Tutor: The target is a DUF86 domain-containing protein from Leptospira.
Target sequence: MDNKVQYLNQIIEIIDTKVTTFKQNKSRMHTTNYTAEKQVLTRTIEDAIKLAEDIKPVPFSLISDLKALIKQL
Starting binder, a nanobody, with residues counted straight along the chain: QVQLQESGGGLVQAGGSLRLSCAASGSDVQYYNATWYRQAPGKQREWVATMSVDGDTKYASSVEGRFTLSRDNAKNTVYLQMNSLKPEDTAVYYCNLHRLNREYWGQGTQVTVSS

Here is the predicted structure of the unmutated complex.
């Protein structure tokens, strides 16, 4: 059992949920709240990318999907 | 590039069994939720079954008790075991991997159940 994989999957679940909520509420946010939430989500996703880069074998397609998600925020 | 390849479809008599495979390349199935859908001619695509990343499974009521999802991470493949097949199970079956606001689809495999 790979504890790094389990931990990454837990973090991605949090990311997936938060991004879904963020996108659903985006049109109704004040600009300040939007910017703050976007920054927090971006940092969280970047941290997940760093964790993924430490897994062997490196999950390149998952990392690509995480990077693409940042661009969608 | 992520690619999904379904296989294992075919013609089978009612009451028979088939095992569908969804082999992934360019992606690791263990990081994605896996879903099977099916679509019969002239009908809307129908959800069949989903395995979440943590291994929990859910099934449409029409297939529960007859169909079983499983995953083999070493082979990077998701399976749908279909038992006690009925003519109404006739459809093209599609594999879907979804997470992080991304979806990947296979091309589909035809399942035909004769009476």
């Amino acid at each position: 059992m790979d504890n790094k994989v389990q931990y990454l999957n837990q973090i991605i679940e949090i990311i997936d949920t938060k991004v879904t909520t963020f996108k659903q509420n985006k049109s109704r946010m004040h600009t300040t709240n939007y910017t703050a939430e976007k920054q927090v989500l971006t940092r969280t996703i970047e941290d997940a990318i760093k964790l993924a880069e430490d897994i062997k074998p490196v999950p390149f397609s998952l990392i690509s999907d995480l990077k693409a998600l940042i661009k969608q925020l | 590039q992520v690619q999904l390849q379904e296989s294992g479809g075919g013609l089978v008599q009612a009451g028979g069994s088939l095992r569908l495979s969804c082999a992934a390349s360019g992606s690791d199935v263990q990081y994605y939720n896996a879903t099977w859908y099916r679509q019969a001619p002239g009908k809307q695509r129908e959800w069949v079954a989903t395995m979440s990343v943590d291994g929990d499974t859910k099934y449409a009521s029409s297939v529960e008790g007859r169909f079983t999802l499983s995953r083999d991470n070493a082979k990077n493949t998701v399976y749908l075991q279909m038992n006690s097949l009925k003519p109404e199970d006739t459809a093209v079956y599609y594999c879907n991997l979804h997470r992080l606001n991304r979806e990947y689809w296979g091309q589909g495999t035809q399942v035909t159940v004769s009476s």
Every structure and every binding outcome we discuss is computed by a model; nothing has been measured in a lab.

Student: Before I put V to S at position 53 with R to Y at position 102 on the order sheet, tell me: does the pair hurt binding to the target?

Tutor: Yes, predicted binding suffers badly, so the starting design stays the current lead. In that lead, V53 in CDR2 packs against the target's N9, and R102 in CDR3 forms a salt bridge with the target's D65. In the mutant, the model can't place either new side chain with confidence. Tyrosine has no positive charge to offer D65, which probably matters, though the two changes come as a pair.

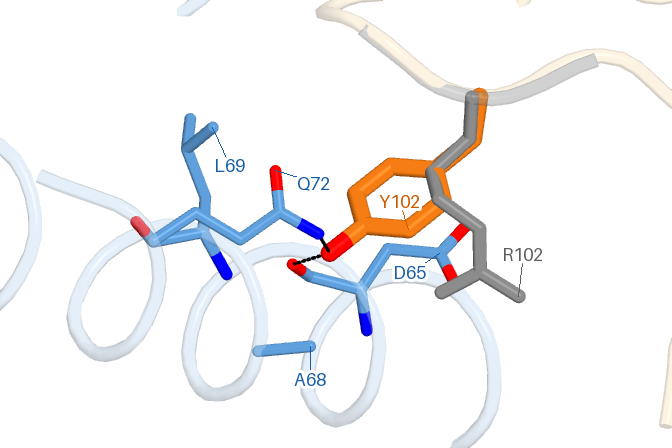
R to Y at position 102, near the target's D65, A68, L69 and Q72; the old side chain is gray, the new one orange and the target's residues blue. The close-ups each come from a single predicted structure, whose polar contacts are dashed; the text counts only contacts that most of the models share.

Student: Is binding to the target worse or better with D to T at position 54 and N to Q at position 101?

Tutor: Better, the model predicts, and this mutant becomes the current lead. In CDR2, D54 had no steady contact; T54 packs on the target's N9, Q10 and E13 and hydrogen-bonds to E13. In CDR3, N101 bonded to the target's Q72; Q101 instead packs on V19 and L69 and bonds to T20. R99 also resettles, now meeting the target's S61, L62 and D65. Removing a negative charge near E13 may help, but the two changes aren't separated.

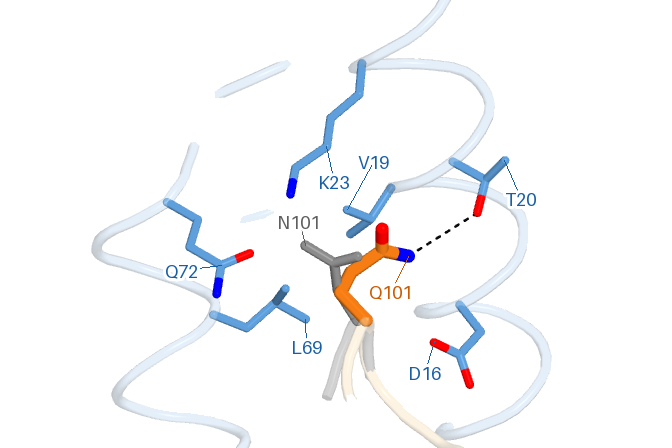
N to Q at position 101, with the target's V19, T20, L69 and Q72 among the residues drawn.

Student: If we swap in the mutant with S to K at position 27 and R to Y at position 99, does the binder hold onto the target any differently?

Tutor: Yes, it loses much of its predicted hold, and the current lead stays. K27, in CDR1, keeps the hydrogen bond to the target's S61 and adds a salt bridge with D65. In CDR3, R99 gives up its own salt bridge with D65; Y99 turns to the target's N9, I12 and E13. T54 also loses its packing on N9 and Q10. It seems that the lysine's charge can't stand in for the arginine's.

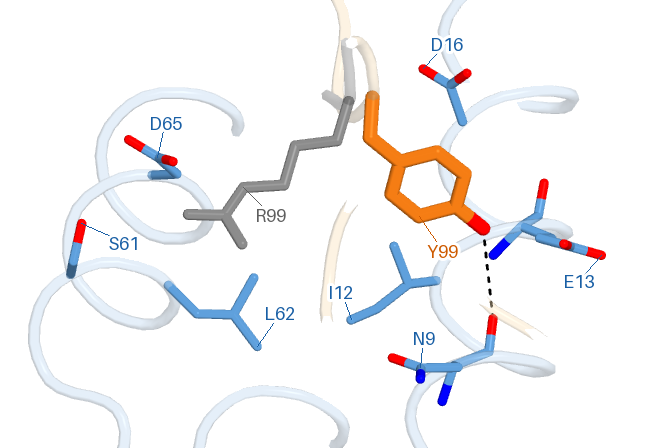
R to Y at position 99, with the target's N9, I12, E13, S61 and D65 among the residues drawn.

Student: Determine whether the mutant with Y to I at position 31 and N to F at position 33 retains, exceeds, or falls short of the binding of the current lead.

Tutor: It falls far short in the prediction, so the lead is unchanged. Both positions are in CDR1. Y31 packs on the target's V5, P59 and L62, while N33 only grazes E13 and D16. Neither replacement gets a trustworthy position. Both are greasy, so hydrophobic character alone doesn't appear to be enough here.

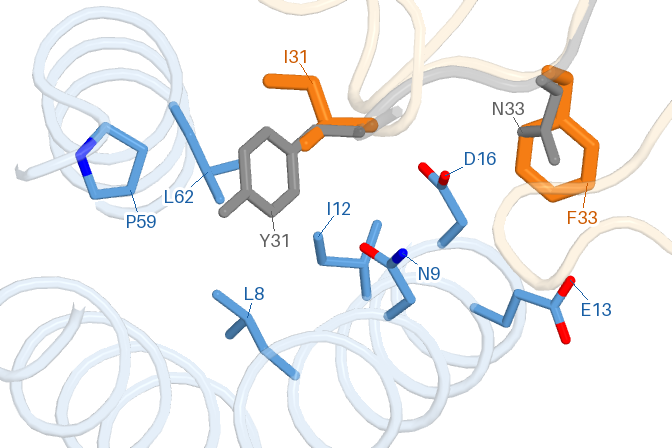
Y to I at position 31 and N to F at position 33, laid onto the earlier design's pose, near the target's E13, D16, P59 and L62.

Student: True or false: Y to F at position 31 plus R to E at position 99 would boost the binder's affinity for the target.

Tutor: False; predicted affinity drops sharply, and the lead stands. F31 keeps the tyrosine's packing on the target's V5, P59 and L62 and even reaches L8, N9, I12 and I55. E99, however, loses the salt bridge with D65 and sits close to D16, another negative charge. That repulsion is a likely contributor, though the phenylalanine may share the blame.

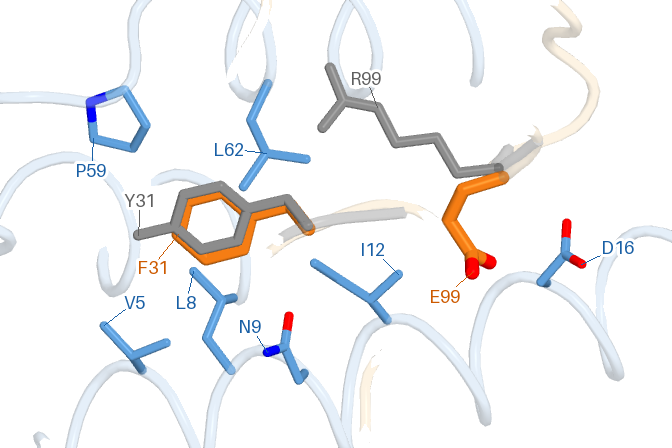
Y to F at position 31 and R to E at position 99, near the target's V5, I12, D16, P59 and L62.

Student: True or false: relative to the current lead, Y to S at position 31 with R to W at position 99 would favor binding to the target.

Tutor: False; it is predicted to disfavor binding strongly, and the lead holds. Y31's packing on the target's V5, P59 and L62 and R99's links to S61, L62 and D65 are both at stake, and the model settles on no reliable placement for S31 or W99. Serine is small and tryptophan uncharged, so neither is likely to replace what was there.

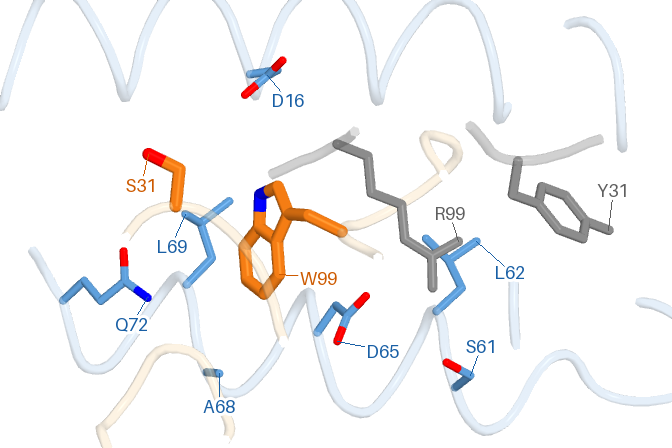
Y to S at position 31 and R to W at position 99, with the target's S61, L62 and D65 among the residues drawn.

Student: Before I put R to P at position 99 with Q to T at position 101 on the order sheet, tell me: does it hurt binding to the target?

Tutor: Yes, severely, according to the prediction, so we keep the lead. P99 merely brushes the target's D65, where R99 had a salt bridge. T101 still packs on L69 and now on Q72, but loses V19 and the hydrogen bond to T20. Between them, L100 loses its backbone hydrogen bond to D16. Proline's lack of charge is one plausible reason; the pair doesn't isolate it.

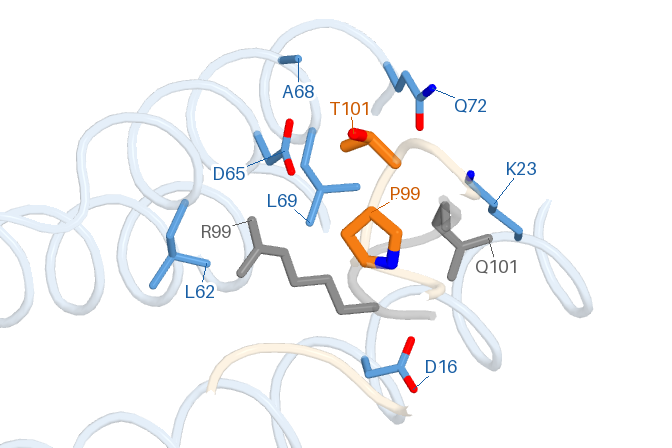
R to P at position 99 and Q to T at position 101, with the target's D65, L69 and Q72 among the residues drawn.

Student: Is binding to the target worse or better with Y to S at position 31 and R to M at position 99?

Tutor: Much worse, by prediction; the lead remains. The same CDR1 tyrosine and CDR3 arginine are replaced, and again neither new side chain can be placed confidently. Methionine is long like arginine but uncharged, so length without charge probably can't restore the link to the target's D65.

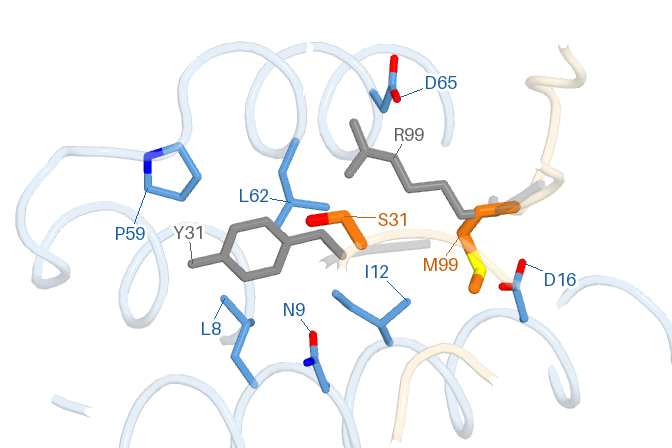
Y to S at position 31 and R to M at position 99, laid onto the earlier design's pose, near the target's P59, L62 and D65.

Student: If we swap in the mutant with V to L at position 53 and L to A at position 100, does the binder hold onto the target any differently?

Tutor: Yes, it is expected to lose some hold, and the lead stays put. L53 still packs on the target's N9 and E13 and adds I12. In CDR3, A100 keeps the backbone hydrogen bond to D16 but drops the packing on I12, I15, D65, L66 and L69. Alanine is probably too small to fill that greasy patch.

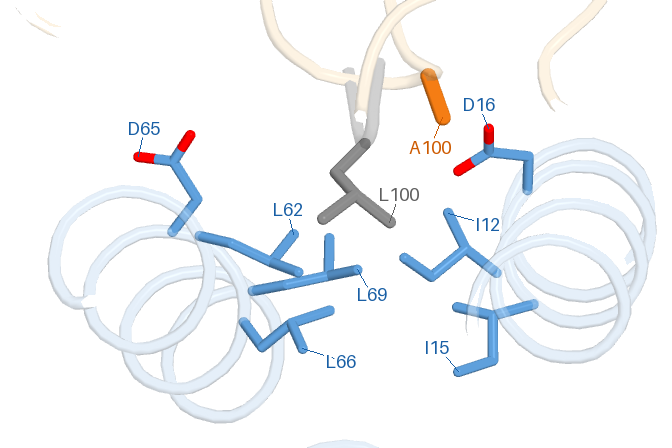
L to A at position 100, with the target's I12, I15, L66 and L69 among the residues drawn.

Student: Determine whether the mutant with T to Y at position 54 and R to L at position 102 retains, exceeds, or falls short of the binding of the current lead.

Tutor: It falls short in the prediction, so nothing carries forward. Y54 gains hydrogen bonds to the backbone of the target's N9 and Q10 but loses the one to E13. L102 packs on D65 without the arginine's salt bridge. A greasy side chain can touch D65 but can't balance its charge, a likely part of the loss.

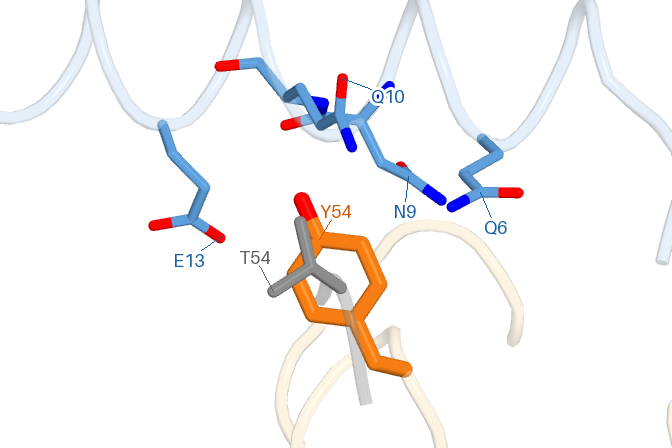
T to Y at position 54, near the target's N9, Q10 and E13.

Student: True or false: N to S at position 33 plus D to N at position 56 would boost the binder's affinity for the target.

Tutor: True, predicted affinity goes up, and this mutant is the new current lead. Yet neither S33 in CDR1 nor N56 in CDR2 makes a steady contact; N33 only grazed the target's E13 and D16, and D56 touched nothing steadily. The one recorded gain is a hydrogen bond from R99 to the backbone of the target's S61. Shedding a negative charge opposite an acidic surface might help, but the contacts don't settle it.

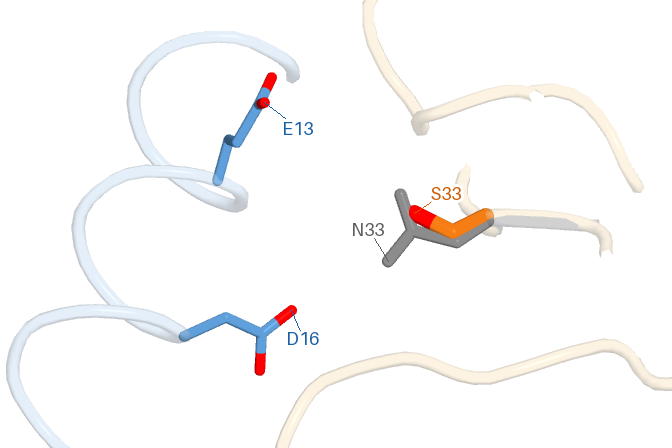
N to S at position 33, near the target's E13 and D16.

Student: True or false: relative to the current lead, Q to L at position 101 with R to Y at position 102 would favor binding to the target.

Tutor: False; the prediction has it disfavoring binding, and the lead stays. L101 keeps its packing on the target's V19 and L69 and adds K23 and Q72, but loses the hydrogen bond to T20. Y102 packs on D65 without a salt bridge. More greasy contact apparently doesn't repay the lost polar and charged links.

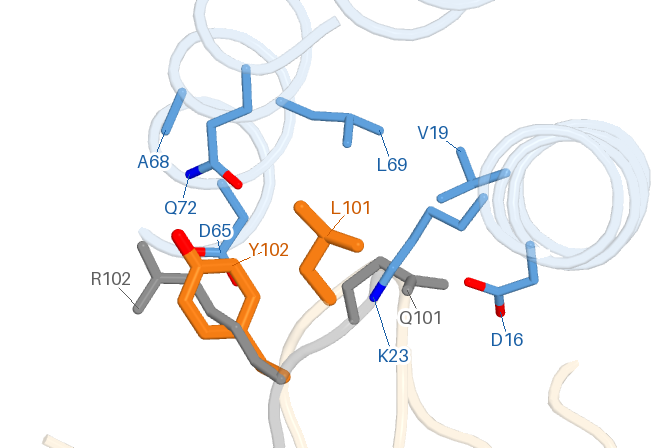
Q to L at position 101 and R to Y at position 102, with the target's V19, K23, D65 and L69 among the residues drawn.

Student: Before I put Q to E at position 30 with T to S at position 54 on the order sheet, tell me: does it hurt binding to the target?

Tutor: Yes, predicted binding suffers, so the lead is kept. E30, in CDR1, retains its backbone hydrogen bond to the target's N9 and packs on V5. S54 still hydrogen-bonds to E13 but no longer packs on N9, Q10 and E13. Serine is smaller than threonine, which may explain the lost packing; the glutamate's share is unknown.

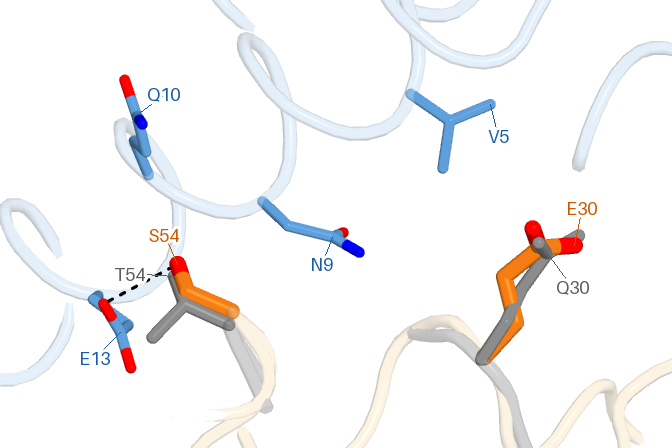
Q to E at position 30 and T to S at position 54, near the target's V5, N9, Q10 and E13.

Student: Is binding to the target worse or better with Y to F at position 31 and R to F at position 102?

Tutor: Far worse, the model predicts; the lead survives. F31 holds the packing on the target's V5, P59 and L62 and adds I55. F102 packs on D65, A68 and Q72, but the salt bridge with D65 is gone. Lost charge is again a reasonable suspect.

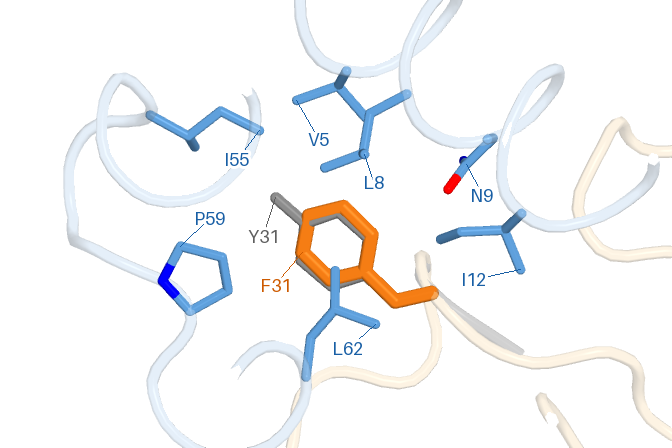
Y to F at position 31, with the target's V5, I55, P59 and L62 among the residues drawn.

Student: If we swap in the mutant with R to F at position 99 and L to N at position 100, does the binder hold onto the target any differently?

Tutor: Yes, its predicted hold weakens greatly, and the lead stays. F99 takes up packing on the target's I12, I15, L66 and L69, much of what L100 covered. N100 hydrogen-bonds to D16, T20 and K23. Even so, R99's salt bridge with D65 is missing, and the new contacts apparently don't make up for it.

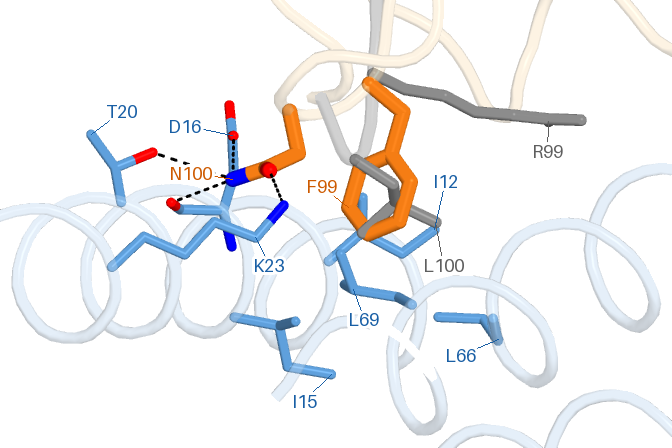
R to F at position 99 and L to N at position 100, near the target's I12, D16, T20, K23 and L69.

Student: Determine whether the mutant with Y to F at position 31 and T to Y at position 54 retains, exceeds, or falls short of the binding of the current lead.

Tutor: It falls far short, by prediction, so the lead is unchanged. F31 keeps all the tyrosine's packing and adds the target's L8 and I55. Y54 packs only on E13, losing N9, Q10 and the hydrogen bond. V53's backbone hydrogen bond to N9 goes too. These losses look modest beside so large a drop, so the contacts explain it only partly.

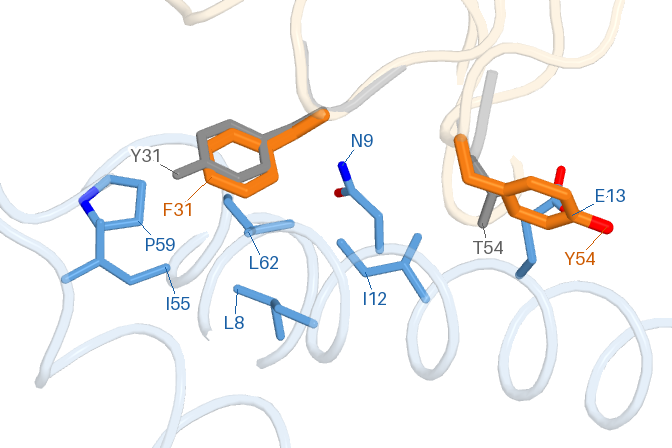
Y to F at position 31 and T to Y at position 54, with the target's N9, E13, I55 and P59 among the residues drawn.

Student: True or false: R to A at position 99 plus L to G at position 100 would boost the binder's affinity for the target.

Tutor: False; predicted affinity falls steeply, and the lead stays. R99's links to the target's S61, L62 and D65 and L100's packing on I12, I15, L66 and L69 both depend on sizeable side chains. Alanine and glycine offer almost nothing in their place, and the model can't position either confidently.

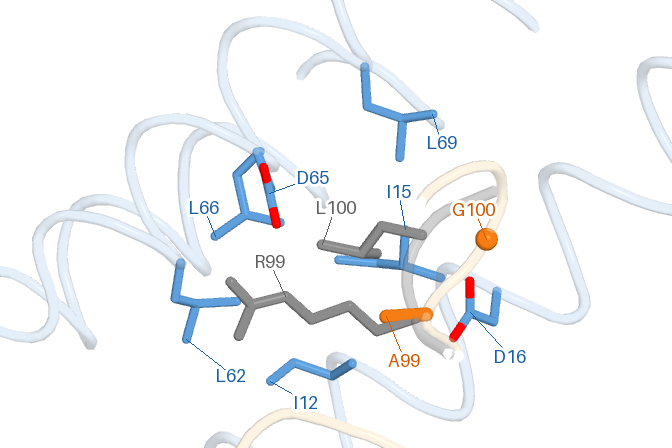
R to A at position 99 and L to G at position 100, laid onto the earlier design's pose, near the target's I12, D65, L66 and L69.

Student: True or false: relative to the current lead, G to R at position 26 with Y to G at position 32 would favor binding to the target.

Tutor: False; it is predicted to disfavor binding strongly, so we keep the lead. Both residues are in CDR1 and were marginal: G26 skims the target's S61, as does R26, and Y32 lightly touched S61 and D65, where G32 has no steady contact. Elsewhere, T54 loses packing on E13 and L100 on I15, while H98 and Q101 gain hydrogen bonds to D16. The contacts don't account for so large a drop.

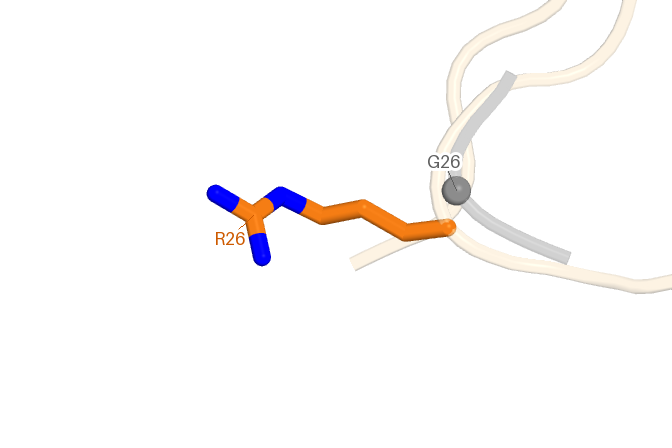
G to R at position 26, with no target residue close enough to be drawn.

Student: Before I put R to I at position 99 with R to I at position 102 on the order sheet, tell me: does it hurt binding to the target?

Tutor: Yes, predicted binding suffers heavily, and the lead stands. I99 packs on the target's I12 and L69, and I102 on D65 and L69, but both salt bridges with D65 vanish. Two greasy side chains probably leave that negative charge unanswered.

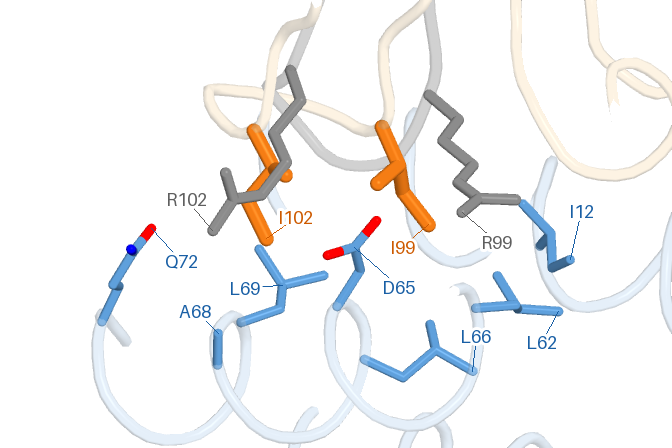
R to I at positions 99 and 102, with the target's I12, D65 and L69 among the residues drawn.

Student: So which design ends up best?

Tutor: The mutant with S33 and N56, which also carries T54 and Q101. It is predicted to bind far better than the starting design.
Final binder sequence: QVQLQESGGGLVQAGGSLRLSCAASGSDVQYYSATWYRQAPGKQREWVATMSVTGNTKYASSVEGRFTLSRDNAKNTVYLQMNSLKPEDTAVYYCNLHRLQREYWGQGTQVTVSS

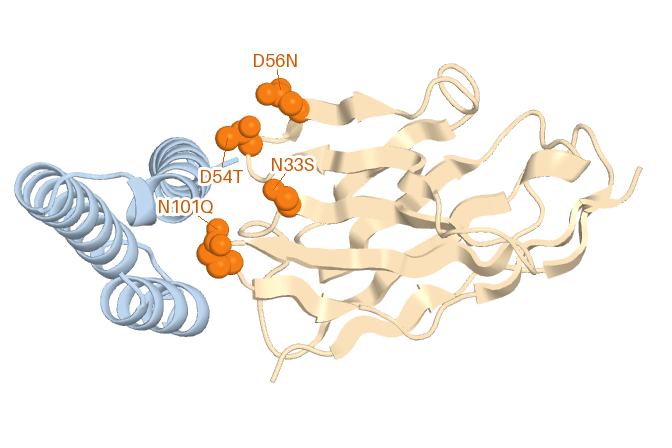
The whole final complex, target pale blue and binder pale orange, with the side chains that differ from the start as orange spheres.

Student: What does this target want from a binder?

Tutor: Every mutant changed two residues, so these are leanings, not isolated effects. The predictions favor arginine at positions 99 and 102, both facing the target's D65; every uncharged or acidic replacement tried there came out worse. They favor leucine at 100, filling the greasy patch around I12, I15, L66 and L69, where alanine, glycine and asparagine all did worse.

At 31, keep tyrosine against V5, P59 and L62. Even phenylalanine, which holds that packing, lost each time, though always with a partner change. At 54, threonine suits N9, Q10 and E13 better than the serine or tyrosine mutants did. At 101, glutamine combines packing on V19 and L69 with a hydrogen bond to T20; threonine and leucine lost that bond. Valine at 53 is also worth keeping, on thinner evidence.

Avoid trading charge for grease near D65, putting acid beside D16, or shrinking the side chain at 100. And look beyond direct contacts: S33 and N56 came with a predicted gain while touching nothing steadily, for reasons that remain open.